Interviewer: What part of the target does the binder cover?

Designer: The target is azurin, a bacterial copper protein. The binder covers a largely hydrophobic patch made mostly of loops, with polar and charged residues around it.

Interviewer: The target sequence is MMKIIKTVLITLIVSQANSVVAASCEQTIEGNDMLQFNLKEIVMSSTCSEVTINLKHTGQLAGNIMGHNWVLSKTEDFMAVALAGGSAGPSENYVPLNDSRVIASTVIIGGGEETSVTFSLASLGIGEDYTFFCSFPGHYAIMKGAFIITN

The starting minibinder, 73 residues with three helices, is MEKEAEELFKEIMRLVALIDDEEILIEKLIRDFMETFEGASPKDREIMIKGMKERVEQLKKELEELEKRKGLQ

Structure prediction before any mutation:
Amino acid sequence: MMKIIKTVLITLIVSQANSVVAASCEQTIEGNDMLQFNLKEIVMSSTCSEVTINLKHTGQLAGNIMGHNWVLSKTEDFMAVALAGGSAGPSENYVPLNDSRVIASTVIIGGGEETSVTFSLASLGIGEDYTFFCSFPGHYAIMKGAFIITN
Amino acid sequence: MEKEAEELFKEIMRLVALIDDEEILIEKLIRDFMETFEGASPKDREIMIKGMKERVEQLKKELEELEKRKGLQ
């Protein structure tokens, strides 16, 4: 007598892995020897409590020659932060120490290197204008983009 | 080599400004870039120049495509 139980036990309710893939709160961005980021915009969901930005340098030039970082500020503050970064110098990764206009920053990296920063969205808002940029001297006006928080 | 690098960097800045529809106050940027370039080894300068040439060509293509889309021909 064949047991019918096998067929019934295999008919799983379609409980697909109900892993709601959390909206990505992590983004990789690349800087190169062409004075370029590979992204002009980074978009994050307002449901992210924290965001991680991974910066990769895909070039071959050293960090004292073609150094890149990822710095985030309000768009209205971006130029002032970049200029203050120049005065802060290489020992501070071209980022002004204890400057509340700096929302997040990485260290300077050179070719073949990687770094990351994780920061809270708690003080940031939908519809606010944010700019990310490289603050290495000579880079910030040509290596920049929009950081956008959306629903 | 220095003059070529300066002209390439200026061209990158000009093309980016046109693509992004921005004015860039550029004298400090040029000075800061050239200071780094002048301190680099001859080998690194060659790599920097090659990279800037590639960037100029990429930006020219991007600007041409933008102008076609806007009907600015």
């Amino acid at each position: 007598m064949m047991k019918i139980i096998k067929t019934v036990l295999i008919t799983l309710i379609v409980s697909q892995a109900n892993s709601v893939v959390a909206a990505s709160c992590e983004q990789t961005i690349e800087g190169n020897d062409m004075l370029q980021f590979n992204l002009k915009e980074i978009v994050m969901s307002s449901t992210c409590s924290e965001v991680t930005i991974n910066l990769k340098h895909t070039g071959q030039l050293a960090g004292n020659i073609m150094g890149h970082n990822w710095v985030l500020s309000k768009t209205e503050d971006f130029m002032a932060v970049a200029l203050a970064g120049g005065s802060a110098g290489p020992s501070e990764n071209y980022v002004p120490l204890n400057d509340s206009r700096v929302i997040a920053s990485t260290v300077i990296i050179g070719g073949g290197e990687e770094t990351s920063v994780t920061f809270s969205l708690a003080s940031l808002g939908i519809g606010e204008d944010y700019t990310f940029f490289c603050s290495f001297p000579g880079h910030y006006a040509i290596m920049k983009g929009a950081f956008i928080i959306t629903n | 080599m220095e003059k070529e690098a300066e002209e390439l960097f200026k061209e990158i800045m000009r093309l980016v400004a046109l693509i992004d529809d921005e004015e860039i106050l550029i004298e400090k940027l040029i000075r800061d870039f050239m200071e780094t370039f002048e301190g680099a080894s001859p080998k690194d300068r060659e790599i920097m120049i090659k990279g800037m040439k590639e960037r100029v060509e990429q930006l020219k293509k991007e600007l041409e495509e933008l102008e076609k889309r806007k009907g600015l021909q």

How firm is the evidence?

Designer: Every structure and outcome here is a computed prediction, with no experiment behind it. Each variant is compared with the template, the best design so far.

Interviewer: Take M to L at position 13 and D to S at 44. Binder M13 grazes target I142, and D44 rests on target L61.

Designer: The pair is predicted to strengthen binding and becomes the template. L13 settles against I142, S44 only brushes L61, and binder M52 loses target L35. Leucine may fit better, but the changes share the credit.

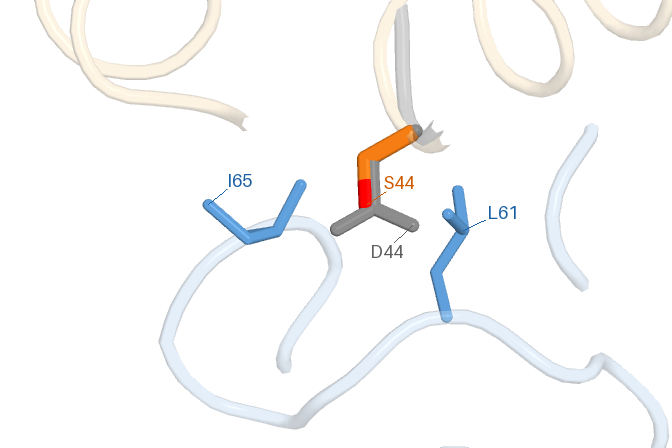
D to S at 44 near target L61 and I65, with the old side chain gray, the new one orange and target residues blue. The close-ups each come from a single predicted structure, whose polar contacts are dashed; only those that persist from model to model count as bonds in the text.

Interviewer: What about A to P at 40 and S to G at 44? Loop residue A40 touches target I65, and S44 skims L61.

Designer: This is expected to be a much weaker binder. Their contacts persist, but binder I47 loses target Q60. Proline restricts the backbone and glycine loosens it, so either might disturb the lead into the third helix.

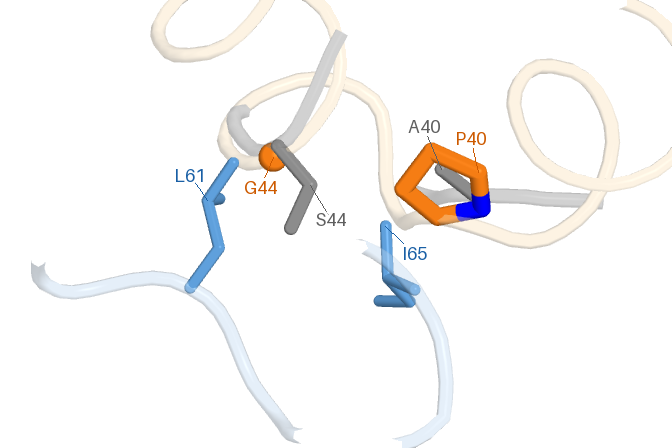
A to P at 40 and S to G at 44, with target L61 and I65.

Interviewer: And E to K at 6, which has no lasting contact with azurin?

Designer: Predicted binding is about the same, so the template stands. Lysine stays clear too, probably explaining why the charge reversal matters little.

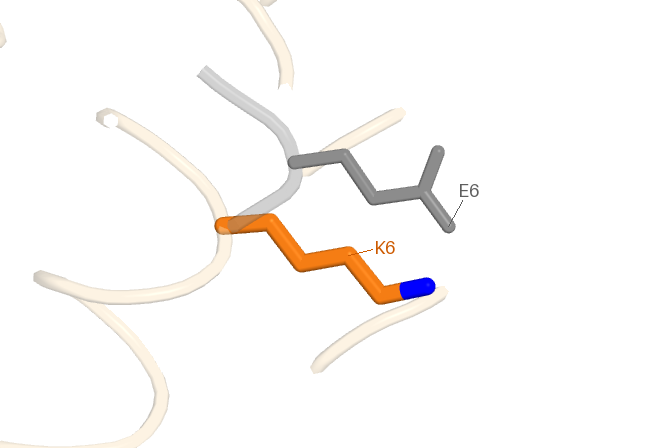
E to K at 6, with no target residue close enough to draw.

Interviewer: Suppose M goes to F at 48 and R to N at 69. M48 lies against target I65 and M66, while R69 is off the interface.

Designer: Together they are predicted to weaken binding greatly. F48 keeps those partners and adds L61, N69 stays away, and binder I47 loses Q60. A rigid ring may fit less well than flexible methionine, though its effect is not isolated.

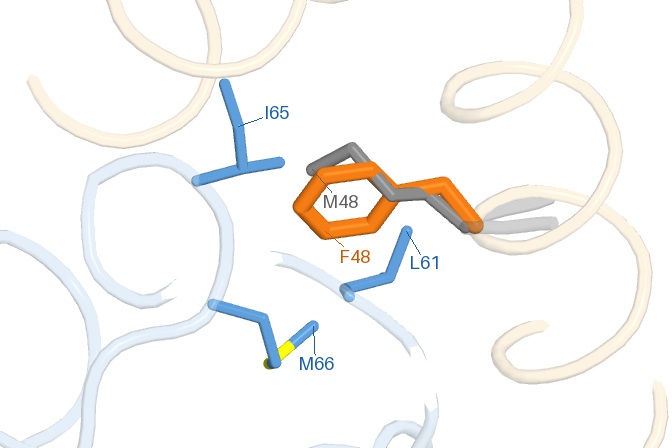
M to F at 48, with target L61, I65 and M66.

Interviewer: How does L to F at 29 fare? The leucine meets target G138, Y140 and A141.

Designer: Expect a weaker binder. The ring keeps Y140 and A141 but trades G138 for M79. Leucine presumably nestles closer to the backbone at that glycine.

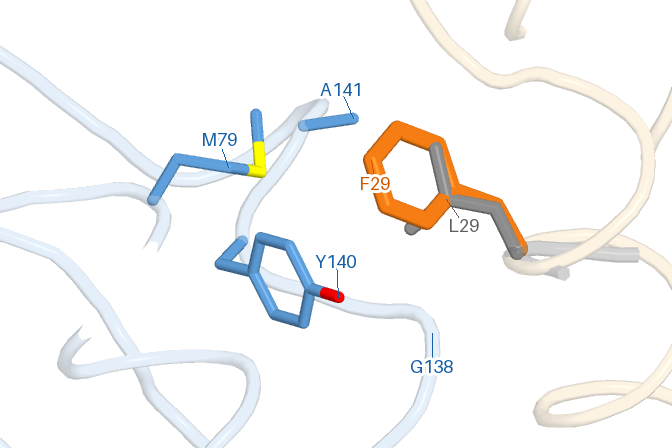
L to F at 29, with target M79, G138, Y140 and A141.

Interviewer: Consider V to Q at 16 and T to I at 36. V16 touches target I142, and T36 touches I65 and F136.

Designer: This variant is expected to be a stronger binder, and both changes carry forward. Each keeps its partners, binder F33 gains target L35, and binder E22 loses its salt bridge to target K144. Replacing threonine's hydroxyl with hydrocarbon plausibly suits these oily neighbours, although Q16 may contribute.

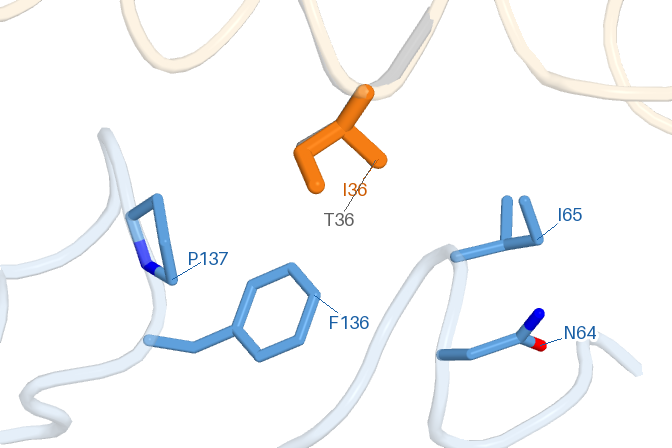
T to I at 36, with target N64, I65, F136 and P137.

Interviewer: What of D to E at 32 with E to N at 62? D32 sits against target P137, and E62 forms a salt bridge with target K40.

Designer: They are predicted to weaken binding sharply. E32 keeps P137 and adds hydrogen bonds to Y140 and the G138 backbone, and E22 regains K144. But N62 lets go of K40, binder L13 and F33 lose their contacts, and binder R55 loses a hydrogen bond to the backbone of target M34. The losses apparently outweigh the new bonds.

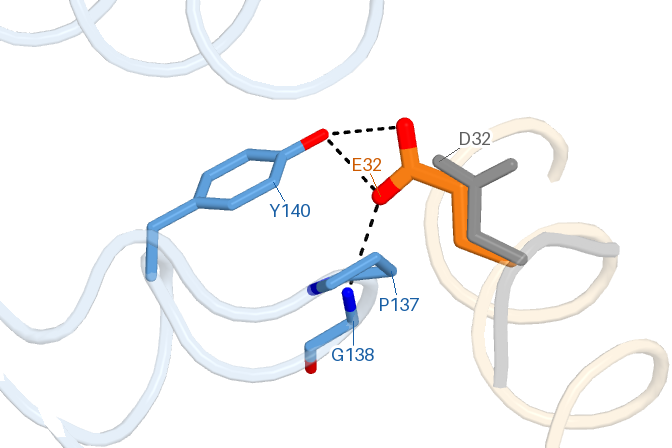
D to E at 32, with target P137, G138 and Y140.

Interviewer: And F to R at 33, where the ring leans on target L35?

Designer: A far weaker binder is expected. No reliable bound arrangement emerges, so its contacts are unknown. Burying a charge beside leucine would probably be costly.

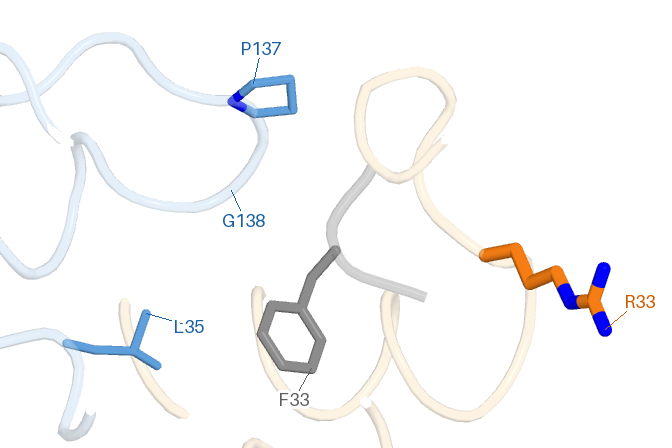
F to R at 33, overlaid on the template's pose, with target L35, P137 and G138.

Interviewer: Binder Q58 hydrogen-bonds to target Q36. What does Q to S at 58 do?

Designer: Predicted binding hardly moves, and the template stays. Serine only just reaches Q36, suggesting that this hydrogen bond is dispensable.

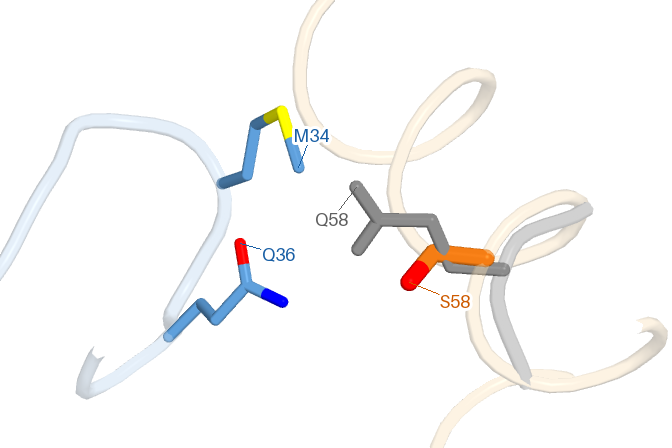
Q to S at 58, with target M34 and Q36.

Interviewer: Take R to F at 55. The arginine lies along target M34 and Q36, with that bond to the M34 backbone.

Designer: The change is predicted to weaken binding severely. Phenylalanine keeps both neighbours and adds L35 and I142, while E22 regains K144. However, the ring cannot donate the hydrogen bond, and binder F33 loses L35. Extra hydrophobic contact seems a poor substitute.

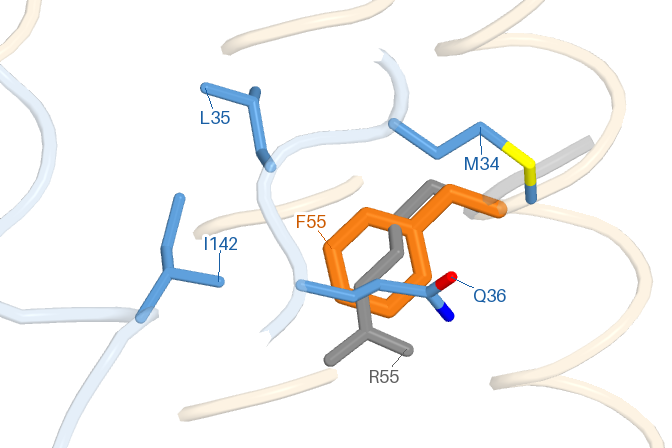
R to F at 55, with target M34, L35, Q36 and I142.

Interviewer: What about E to Q at 22 and L to Y at 25? In this loop, E22 grazes target K144, and L25 brushes L83 and Y140.

Designer: The result is expected to be a weaker binder. Neither new residue stays in touch with azurin. Losing a negative charge near K144 could matter, as could altering the loop's shape.

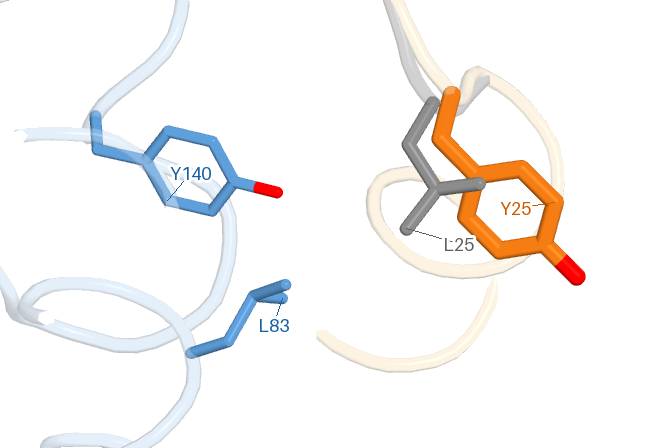
L to Y at 25, with target L83 and Y140.

Interviewer: And D to M at 32, replacing the aspartate against target P137?

Designer: That is predicted to weaken binding. Methionine still touches P137, but binder L29 loses A141 and F33 loses L35. As with glutamate, a longer side chain may shift the second helix.

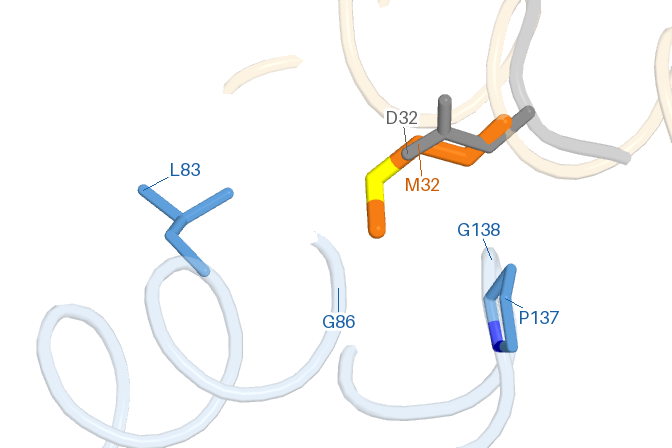
D to M at 32, with target L83, G86, P137 and G138.

Interviewer: Suppose D goes to F at 20 and D to H at 32. D20 has a salt bridge to target K144, and D32 touches P137.

Designer: This should be a much weaker binder, by prediction, and its placement is uncertain. Phenylalanine cannot pair with lysine's charge as aspartate does, and histidine adds bulk at 32. Either could be responsible.

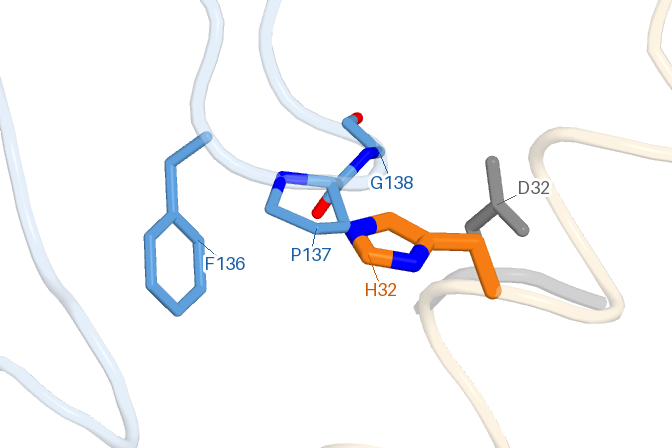
D to H at 32, overlaid on the template's pose, with target F136, P137 and G138.

Interviewer: How about I to Y at 12 and L to Y at 29? I12 touches target I142, and L29 touches G138, Y140 and A141.

Designer: The pair is predicted to weaken binding. Y12 keeps I142, reaches L35 and hydrogen-bonds to the M34 and L35 backbone. Y29 trades G138 for M79, as phenylalanine does. Binder F9 loses G138 and I142, and the K144 salt bridge passes from D20 to E22. The rings may be displacing their neighbours.

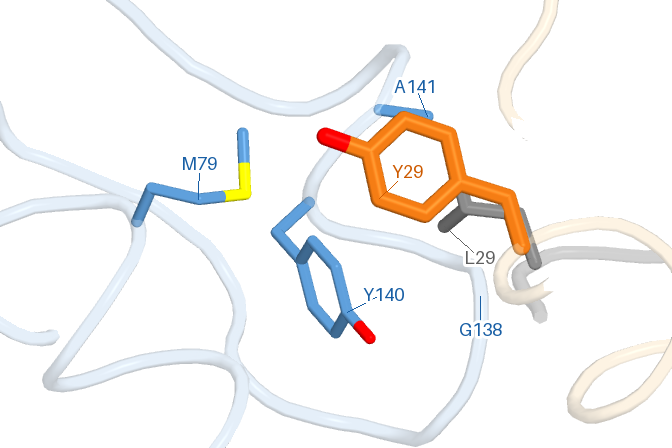
L to Y at 29, with target M79, G138, Y140 and A141.

Interviewer: Consider L to P at 25, where leucine lightly touches target L83 and Y140.

Designer: This one is expected to be a stronger binder and becomes the template. Proline merely skims M79 and Y140, so contacts do not explain the gain. It may steady the loop before the second helix.

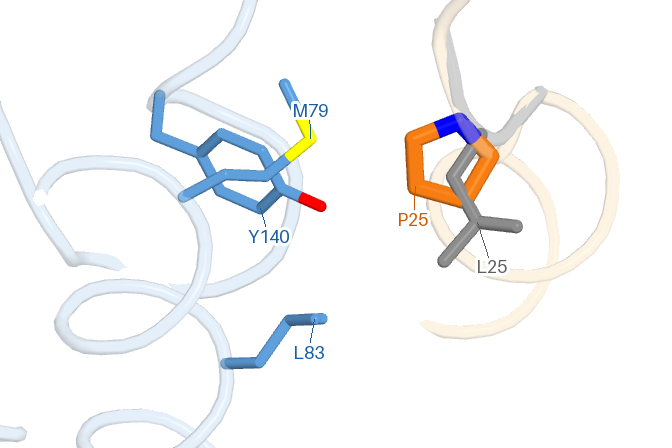
L to P at 25, with target M79, L83 and Y140.

Interviewer: What does I to T at 12 do to the contact with target I142?

Designer: Predicted binding is essentially unchanged, so isoleucine stays. Threonine still meets I142, perhaps because it has a similar branched shape.

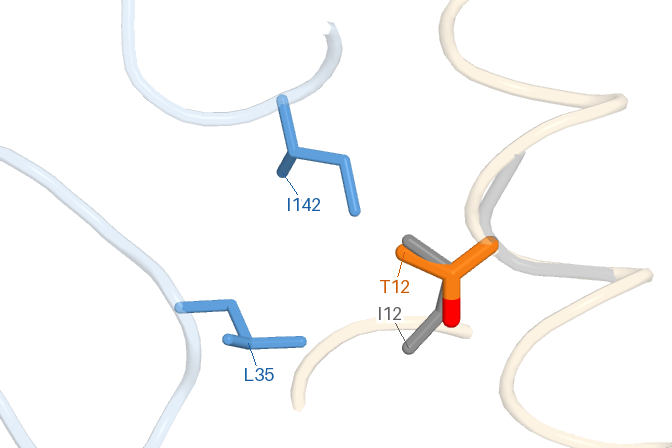
I to T at 12, with target L35 and I142.

Interviewer: Take Q to E at 16 and A to V at 40, which touch target I142 and I65 respectively.

Designer: A far weaker binder is expected, with no dependable model of the complex. Charge beside I142 or crowding in the loop could be the cause.

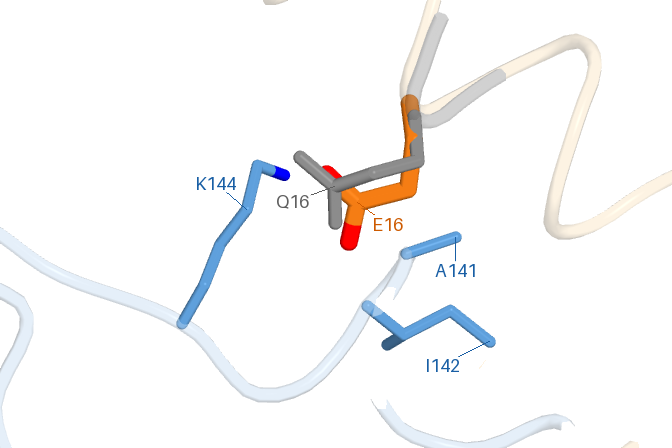
Q to E at 16, with target A141, I142 and K144.

Interviewer: And I to W at 36 with M to Y at 48? Both touch target I65, with I36 also on F136 and M48 on M66.

Designer: They are predicted to weaken binding greatly, and the binder finds no convincing position. Large rings converging on I65 may overfill the space.

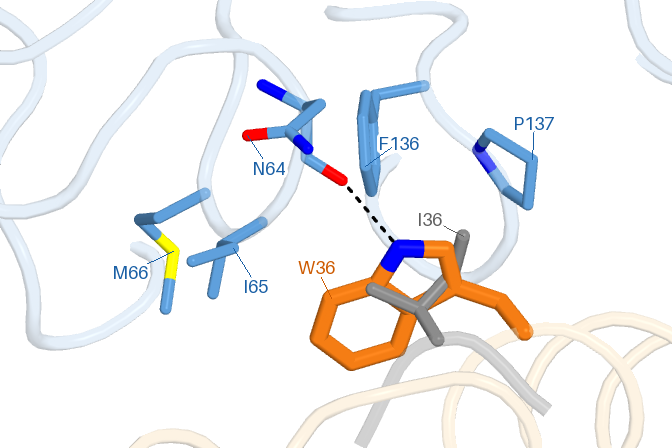
I to W at 36, with target N64, I65, M66, F136 and P137.

Interviewer: What about Q to V at 16 and S to D at 44, restoring the starting residues? Q16 touches target I142, and S44 grazes L61 and I65.

Designer: Predicted binding stays about level, and the template is kept. V16 holds I142, D44 rests on L61, and binder Q58 gains target M34. This hints that L13 and I36 drive the gains of their pairs, though the reversals could offset each other.

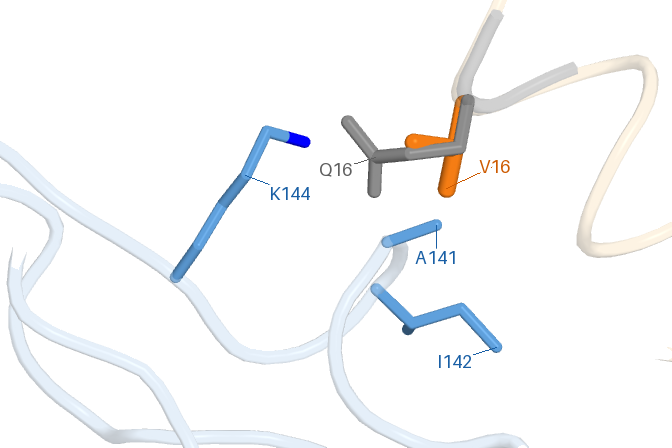
Q to V at 16, with target A141, I142 and K144.

Interviewer: Which design is best overall?

Designer: The one carrying L13, Q16, P25, I36 and S44. It is expected to be a much stronger binder than the start, with a confidently modelled interface. Its sequence is MEKEAEELFKEILRLQALIDDEEIPIEKLIRDFMEIFEGASPKSREIMIKGMKERVEQLKKELEELEKRKGLQ

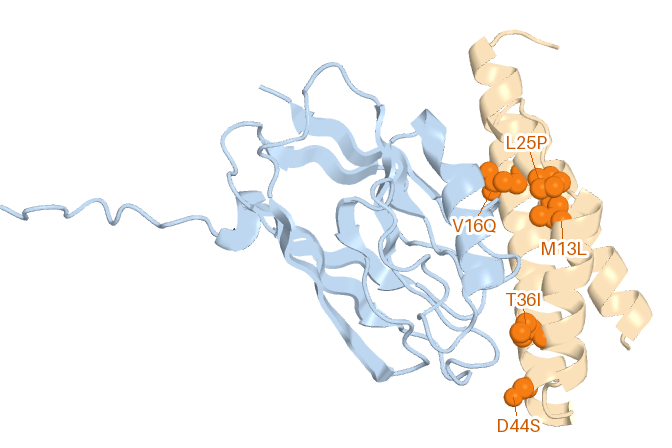
The final complex, with the target pale blue, the binder pale orange and side chains that differ from the start as orange spheres.

Interviewer: So what does azurin want from a binder?

Designer: The predictions favor closely fitted hydrophobic side chains: binder F9 and F33 on target L35, L13 on I142, L29 against G138, Y140 and A141, and I36 and M48 around I65. They also favor a short aspartate at 32 and proline at 25. Among polar contacts, they support keeping R55 bonded to the target's M34 backbone and, less certainly, binder D20 and E62 paired with target K144 and K40. Positions 6, 12 and 58 tolerate some substitution.

They disfavor rings at 29 and 55, arginine at 33 and longer side chains at 32. Judging only from paired changes, rings at 36 and 48 and replacements for A40 also look risky. An added contact is no guarantee of a predicted gain, especially when neighbours lose theirs.